# Mutating a nanobody against the cDENN domain of yeast ANR2

The target is the cDENN domain of ANR2, an uncharacterized *Saccharomyces cerevisiae* protein.

Target sequence: HLVEYLPYWTRKLGPLIFPLWKASLLQSRILILVPQGESFELCNSLAYCVFLISMLPKNLIGNHVSDEYIKPIFTVSTSDIPFLESFKKGNGYVATTSEEILLYKPEIYDIVVKLTSSSTIEESPEKEVEILTASGEQNKATPLDLEVYEKLILG

Starting nanobody, numbered sequentially rather than by an antibody scheme: QLQLVESGGGLVQAGGSMRLSCAASGSINFNGVGWHRQAPGKQRELVAAIVDSSTLYDDSVKGRFTISRDNTKNTVYLQMNSLKVEDTAVYYCARPRRPGYPSPPYWGQGTQVTVSS

Predicted starting complex, target first:
């Protein structure tokens, strides 16, 4: 069951789970880039986990909240661009794709979660997961995110 | 460093066809090439892109333009059919900007396409 991947993704994302969680609460349009050869079931489990964590009490972030949860769309391709275009800023989704060409259309997403294939993890484990804005800036975990992660997740 | 050189522009009548070429000086295994255009007084815009076998088109050219790649010639083509006066612009080929790849696009001189009525 997809929810059973939550411990795996919590460990894999490390403190990056917090900026991703905030993005989901803010109704960001989140595109997960699946590496070549990676299981779509595994990567869609991440999309499902992002949806699940978006359901946590929004008052933990602040008093301004949306009535809707981020929509889990799962696997998309270039043929889905018209559907993705129907999601404007503030109408969030989380989807997975293996088609890097979608990144060339920045009007359909707010952030990209870039996953590195398992074959490259041994060569560059620190670049296992990146969160990037549409402008290409990295969205890194803060020192506070790391502290909270160590206390609550690793603890 | 990969250099991309545009060619094939010129004057054509509306309804006509033209093929632009984008020759690469390095390996054609580079990830992604896009054709862009800039009309007078407007910002440069992505018209079409090709990554591996996937293609992407701006709505204004969909169905009329076709991007393709010939790996044996290290060249990317833009076939432009049913040309309109609005297609008049300088056309550039470059690697489009994308997240995770901090190198900026390298813009050449471009190739002028002029569509007359």
């Amino acid at each position: 069951h997809l929810v059973e991947y939550l411990p795996y993704w919590t460990r894999k994302l490390g403190p990056l789970i917090f900026p991703l969680w905030k993005a989901s609460l803010l109704q960001s349009r989140i595109l997960i880039l699946v590496p070549q050869g990676e299981s779509f079931e595994l990567c869609n489990s991440l999309a499902y986990c992002v949806f699940l964590i978006s359901m946590l009490p929004k008052n933990l972030i602040g008093n301004h909240v949306s009535d809707e949860y981020i929509k889990p769309i799962f696997t998309v391709s270039t043929s889905d661009i018209p559907f993705l275009e129907s999601f404007k800023k503030g109408n969030g989704y989380v989807a997975t794709t293996s088609e890097e060409i979608l990144l060339y259309k920045p009007e359909i997403y707010d952030i990209v979660v870039k996953l590195t294939s398992s074959s490259t993890i041994e060569e560059s484990p620190e670049k296992e997961v990146e969160i990037l804005t549409a402008s290409g800036e990295q969205n890194k975990a803060t020192p506070l995110d790391l502290e909270v992660y160590e206390k609550l997740i690793l603890g | 460093q990969l250099q991309l050189v545009e060619s094939g522009g010129g004057l054509v009548q509306a309804g006509g066809s033209m093929r632009l070429s984008c020759a690469a000086s390095g390996s054609i295994n580079f990830n992604g090439v896009g054709w862009h255009r800039q009309a007078p007084g407007k910002q440069r815009e992505l018209v079409a892109a090709i990554v591996d076998s996937s293609t992407l088109y701006d709505d204004s050219v969909k169905g009329r333009f076709t991007i393709s790649r010939d790996n044996t010639k290290n060249t990317v083509y833009l076939q432009m059919n049913s040309l309109k006066v609005e297609d008049t612009a300088v056309y550039y080929c470059a690697r489009p900007r994308r997240p995770g790849y901090p190198s900026p696009p390298y813009w050449g001189q471009g190739t002028q396409v002029t569509v007359s009525s």

All structures and changes in binding here are computed predictions, not laboratory measurements.

## Step 1: V33A

The nanobody's V33, in CDR1, has no consistent contact with the target. Trimming it to alanine leaves predicted binding about the same, so the starting design remains the reference, the best so far and the base for the next step.

A33 grazes target Y104. Elsewhere, hydrogen bonds form to target S135 and E123 and a contact with its K105 disappears, with no net benefit.

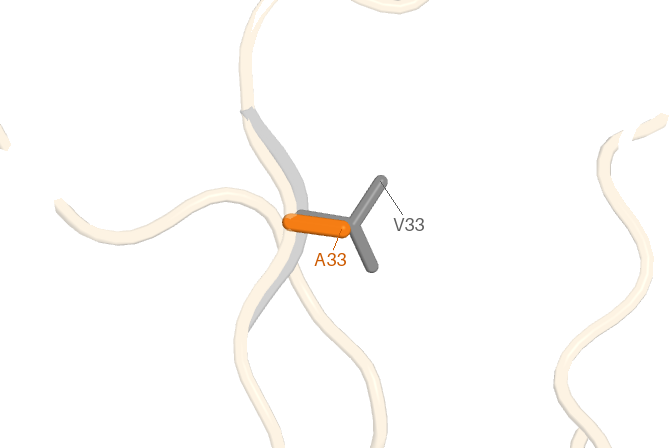
V33A, with no target residue near enough to draw; close-ups show the old side chain in gray, the new in orange and target residues in blue. In every panel, a dashed line is a polar contact in that particular model; a bond that most other predictions lack is treated as absent in the text.

## Step 2: G32A

G32, also in CDR1, only brushes target Y104. With alanine here, the nanobody is predicted to bind better and becomes the reference.

A32 touches Y104 just as lightly, so contacts do not explain the gain. Alanine allows fewer backbone conformations than glycine and may steady the loop.

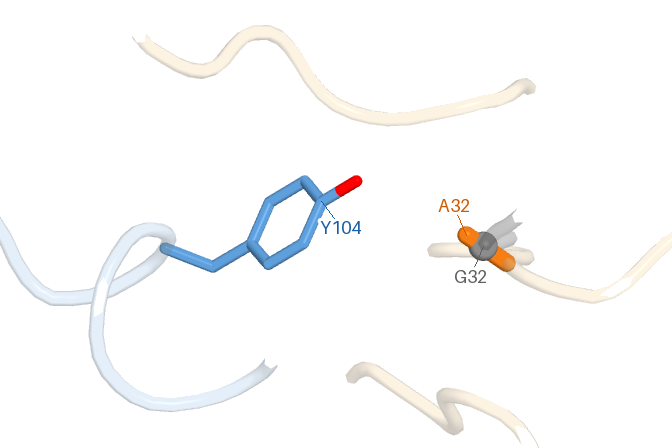
G32A beside target Y104.

## Step 3: R98N

In CDR3, R98 forms a salt bridge with target E100 and lies against L103 and Y104, near the target's positively charged K114. Asparagine comes out level in the prediction and is not kept.

N98 retains the L103 contact and hydrogen-bonds to Y104, while nanobody R95 takes over the salt bridge. That handover, with relief from the repulsion by K114, may offset the loss of arginine.

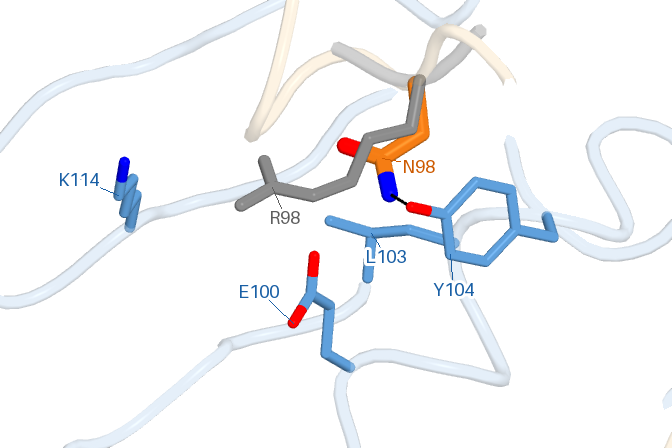
R98N with target E100, L103, Y104 and K114.

## Step 4: R97D, R98K, P99Y and P105G

These mutations all fall in CDR3. R97 grazes target Y104, R98 pairs with target E100, P99 rests on the target's Y109, V112, L132 and A134, and P105 has no lasting contact. The combination is predicted to bind far worse, and the reference stands.

The model cannot place this variant reliably. A bulky tyrosine in the hydrophobic patch or the charge reversal at 97 could be responsible, but neither is tested alone.

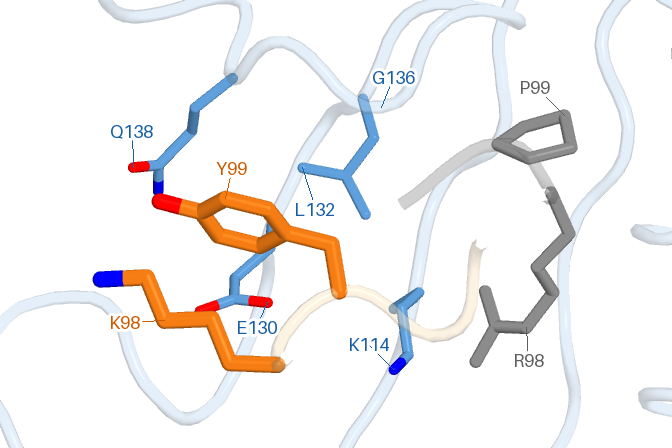
P99Y and R98K near target K114, E130 and L132, with the old binder laid onto the new pose.

## Step 5: P105G

Now the nanobody's P105, which has no regular partner on the target, becomes glycine on its own. This design comes out far ahead in the prediction and is the new reference.

G105 makes no steady contact either, but nanobody R98 gains a salt bridge with target E130. Removing a rigid proline probably lets CDR3 settle differently against the target. A useful mutation can thus be hidden in an unfavorable group.

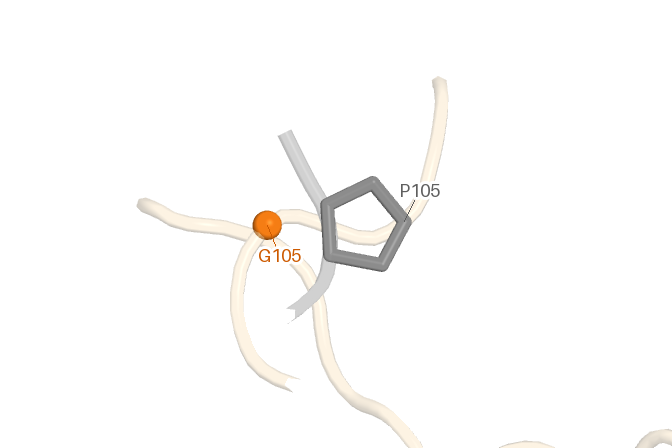
P105G, with the old binder laid onto the new pose and no target residue in range.

## Step 6: D52S

D52 sits in CDR2 without a consistent target contact. Serine here is predicted to diminish binding sharply, so aspartate stays.

S52 also stays clear of the target, yet CDR3 loses its salt bridge to target E130, and nanobody Y101 no longer rests against target K114 and E130. The aspartate may support the loops' arrangement indirectly.

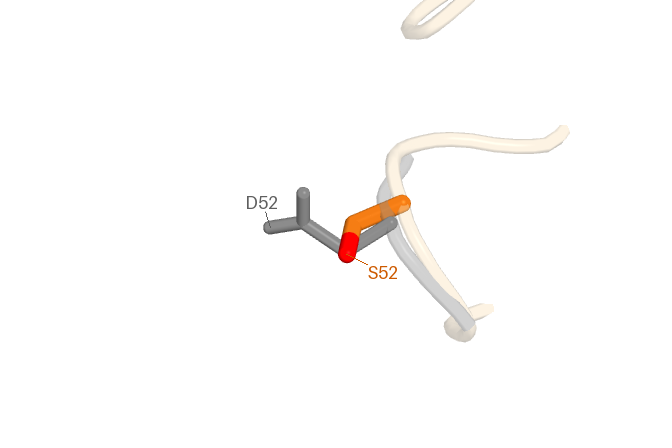
D52S, with no target residue close enough to show.

## Step 7: A32K, A49S, L56Q and Y101H

This step spans all three CDRs. A32 skims target E100 and Y104, A49 meets Y104, and L56 covers the target's I101, Y104 and K105. Nanobody Y101 lies across target K114, E130 and L132, hydrogen-bonding to E130. The variant underperforms badly in silico and is dropped.

No dependable binding arrangement emerges. Putting more polar side chains on two contact patches at once may be too disruptive, though the individual effects cannot be separated.

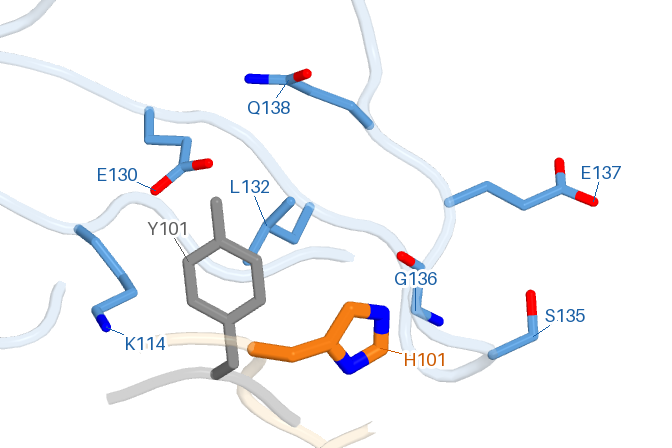
Y101H among target K114, E130, L132 and Q138.

## Step 8: R97Y

In the reference, CDR3's R97 hydrogen-bonds to the backbone of target G136. With tyrosine instead, the nanobody is far less likely to bind, by the model, and the mutation is discarded.

Y97 finds no steady partner, and nanobody Y101 loses its hold on target K114 and E130. The stiff aromatic ring may disturb the rest of the loop.

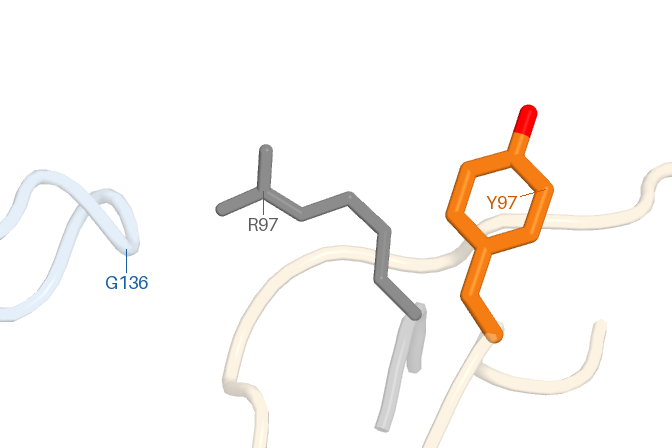
R97Y next to target G136.

## Step 9: L56S, P96W, R98H and S103R

CDR2's L56 contacts target I101, Y104 and K105. In CDR3, P96 brushes target E100 and Y104, R98 pairs with target E130, and S103 leans on target S135. Mutating them together puts the design far behind in the prediction, leaving the reference unchanged.

The modelled placement is too uncertain to read contacts from. Added bulk in CDR3 and a shorter side chain at 56 are both plausible causes.

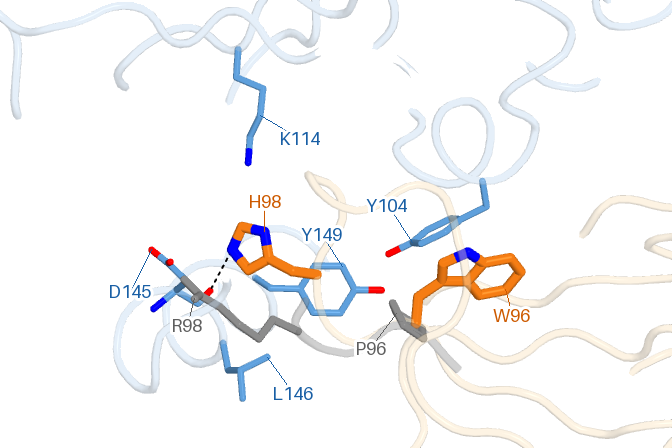
R98H and P96W with target Y104, K114, D145, L146 and Y149, the old binder laid onto the new pose.

## Step 10: P102G

P102 in CDR3 presses its ring against target L132 and A134. The glycine variant is predicted to bind much worse, so proline is retained.

G102 makes only glancing contact with target L103, Y104 and Y109, and the adjacent nanobody Y101 loses its hydrogen bond to target E130. Proline likely supplies both a nonpolar surface and a backbone shape that aims its neighbor.

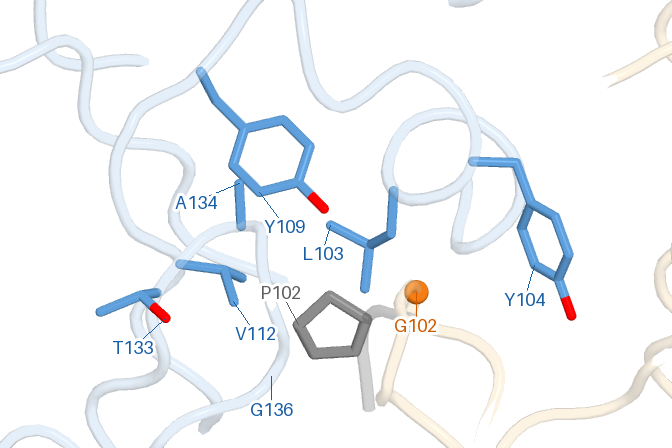
P102G with target L103, Y104, Y109 and A134.

## Step 11: S103F

CDR3's S103 sits against S135 in a target loop. Phenylalanine underperforms in silico and is not carried forward.

F103 reaches further, covering target A134, S135 and G136. However, nanobody A49 and L56 slip off target Y104, and the salt bridge to target E130 breaks. The large ring seems to gain local contact at the expense of the overall fit.

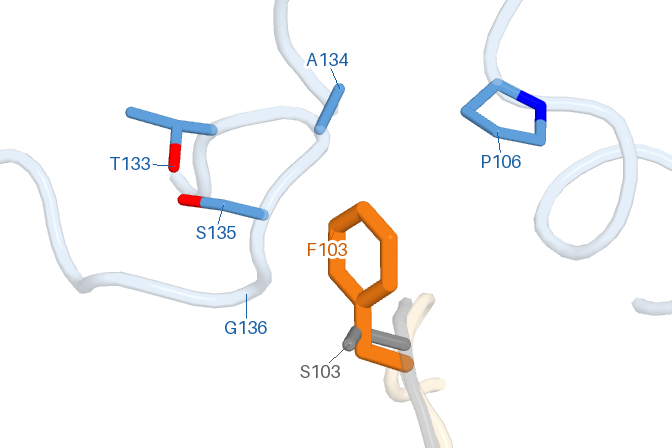
S103F beside target A134, S135 and G136.

## Step 12: A49V, V51W, S54K and S103L

In CDR2, A49, V51 and S54 together cover the target's helical E100, I101 and Y104, while CDR3's S103 meets target S135. Enlarging all four is predicted to diminish binding greatly, and the reference holds.

The prediction settles on no trustworthy complex. Crowding against the helix is a reasonable guess, though no single mutation can be blamed.

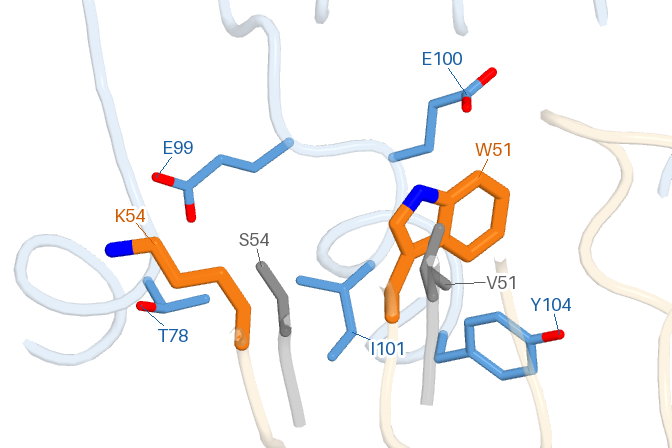
V51W and S54K facing target E100, I101 and Y104.

## Step 13: L56E

The nanobody's L56 spans target I101, Y104 and K105. Glutamate makes little difference to predicted binding, so leucine stays.

E56 keeps the I101 and K105 contacts but loses Y104, while nanobody P102 gains contact with target Y109 and G136. The nearby lysine may make a negative charge tolerable, although no salt bridge appears.

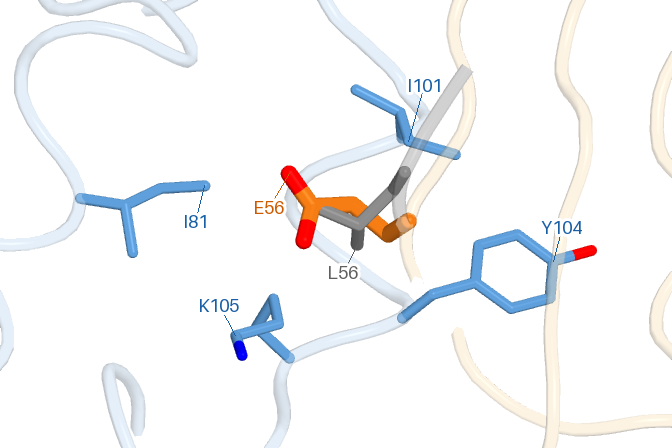
L56E with target I81, I101, Y104 and K105.

## Step 14: R97Q

R97, the CDR3 residue bonded to the backbone of target G136, now becomes glutamine. The variant ties with the reference in silico and does not replace it.

Q97 loses that bond, but nanobody Y101 keeps its contacts and adds a hydrogen bond to target Q138. The G136 bond therefore looks dispensable, suggesting that the trouble in step 8 comes from the tyrosine itself.

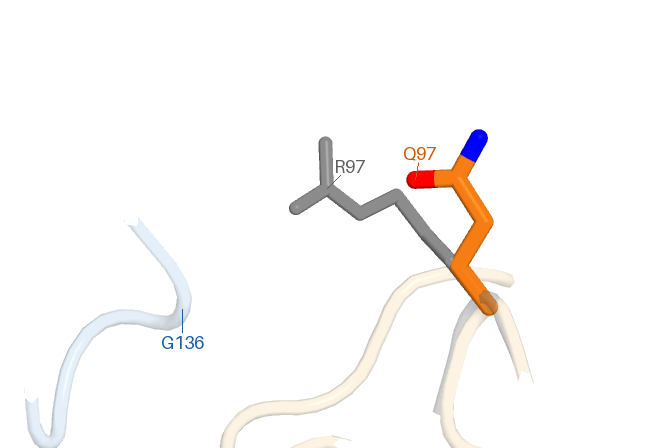
R97Q next to target G136.

## Step 15: G34R

G34 in CDR1 has only faint contact with target Y104. With arginine here, the nanobody is about as likely to bind, by the model, and glycine is kept.

R34 lies against Y104, but nanobody L56 lets go of that ring and R98 loses its salt bridge to target E130. The gains and losses appear to cancel.

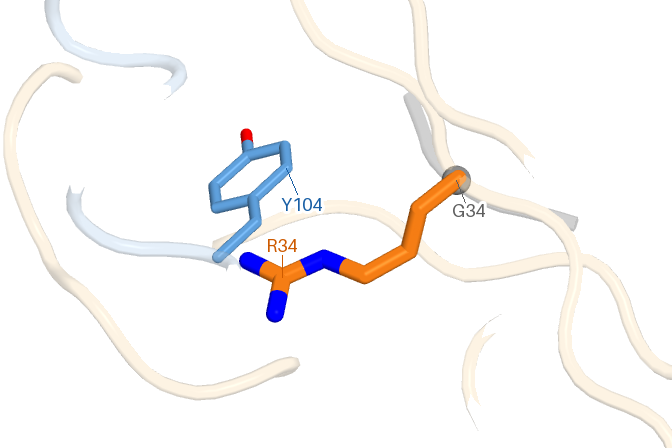
G34R beside target Y104.

## Step 16: S103G

This mutation removes the side chain of nanobody S103, which rests on target S135. The design falls far behind in the prediction and is set aside.

G103 has no stable contact, and the nanobody shifts. Its CDR1 backbone gains hydrogen bonds to target Y104, but V51, L56 and R98 lose contacts with target E100, Y104 and E130, respectively. In this sequence, glycine may leave CDR3 too loose.

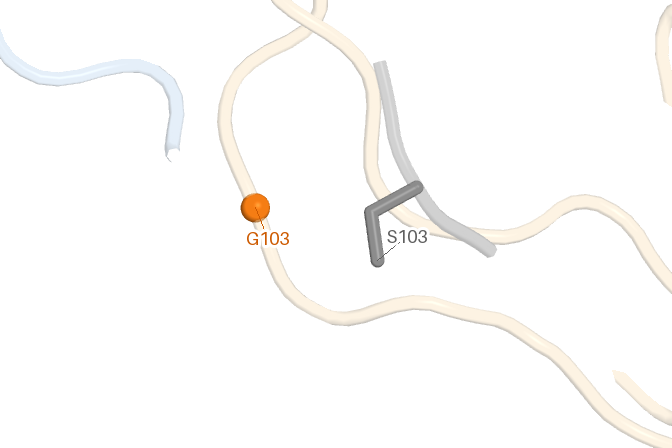
S103G, with the old binder laid onto the new pose and no target residue near enough to draw.

## Step 17: F30L, V33A, R98K and S103G

In CDR1, F30 has no steady contact and V33 grazes target Y104. In CDR3, R98 pairs with target E130 and S103 touches target S135. Together, the mutations are predicted to boost binding slightly, and all four enter the reference.

A33 hydrogen-bonds through its backbone to target Y104, G103 brushes target A134, and L30 and K98 make no lasting contact. Nanobody Y101 gains a hydrogen bond to target Q138, and P102 extends to target Y109 and G136.

Alone, V33A is neutral in the starting design and S103G is strongly unfavorable. The surrounding sequence apparently changes their effects, but the credit cannot be assigned to any one mutation.

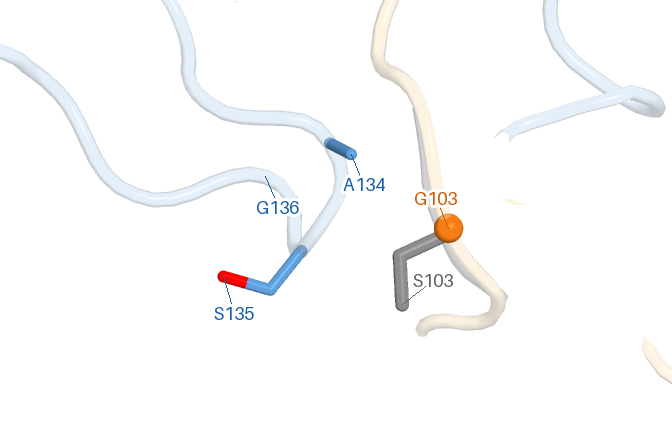
S103G with target A134, S135 and G136.

## Step 18: V51L

CDR2's V51 nestles against target E100, I101 and Y104. Leucine, just one carbon larger, is predicted to bind far worse and is rejected.

L51 keeps E100 and I101 but loses Y104, and the hydrogen bonds from nanobody A33 to target Y104 and from Y101 to target Q138 vanish. The longer side chain probably nudges the nanobody out of position on the helix.

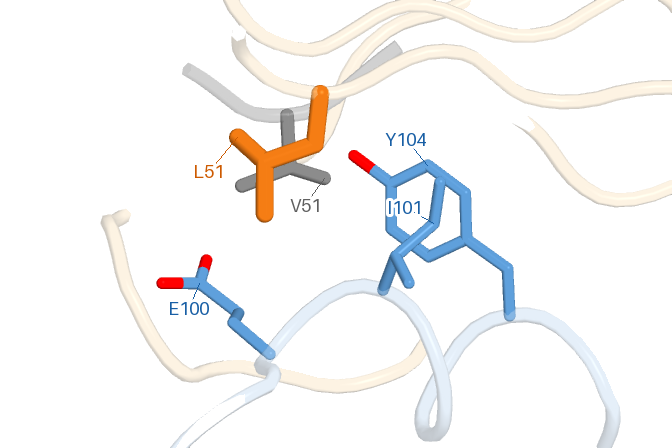
V51L against target E100, I101 and Y104.

## The resulting design

The overall best design comes from step 17. It carries F30L, G32A, V33A, R98K, S103G and P105G, and is predicted to bind far better than the starting nanobody, with a confidently modelled interface.

Final sequence: QLQLVESGGGLVQAGGSMRLSCAASGSINLNAAGWHRQAPGKQRELVAAIVDSSTLYDDSVKGRFTISRDNTKNTVYLQMNSLKVEDTAVYYCARPRKPGYPGPGYWGQGTQVTVSS

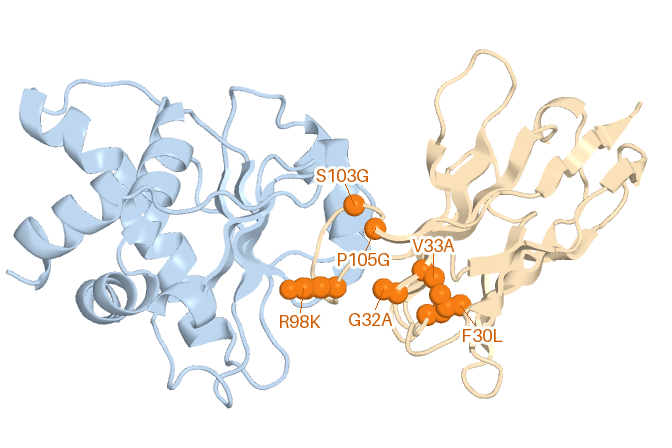
The whole final complex, with the target in pale blue, the binder in pale orange and side chains that differ from the start as orange spheres.

## What this target wants from a binder

The predictions favor a close fit on two patches. The first is the target's helical surface around E100, I101 and Y104. The nanobody covers it with L46, A49, V51, S54 and L56, and adds backbone hydrogen bonds from A33 and G100. Compact side chains appear to suit CDR2 here, especially valine at 51, while position 56 accepts either leucine or glutamate.

The second patch comprises the target's strand residues K114, E130 and L132 and the loop from A134 to Q138. Here the predictions favor nanobody Y101, an aromatic ring able to hydrogen-bond, followed by the rigid, nonpolar P102. The arginines at 97 and 98 seem replaceable by certain other polar residues: glutamine at 97, and asparagine or, in combination, lysine at 98.

Among nanobody positions with little direct contact, the model prefers alanine at 32, aspartate at 52 and glycine at 105, probably for loop shape. It disfavors extra bulk at 51 or 103, tyrosine at 97 and glycine at 102, and it accepts glycine at 103 only alongside the other mutations of step 17.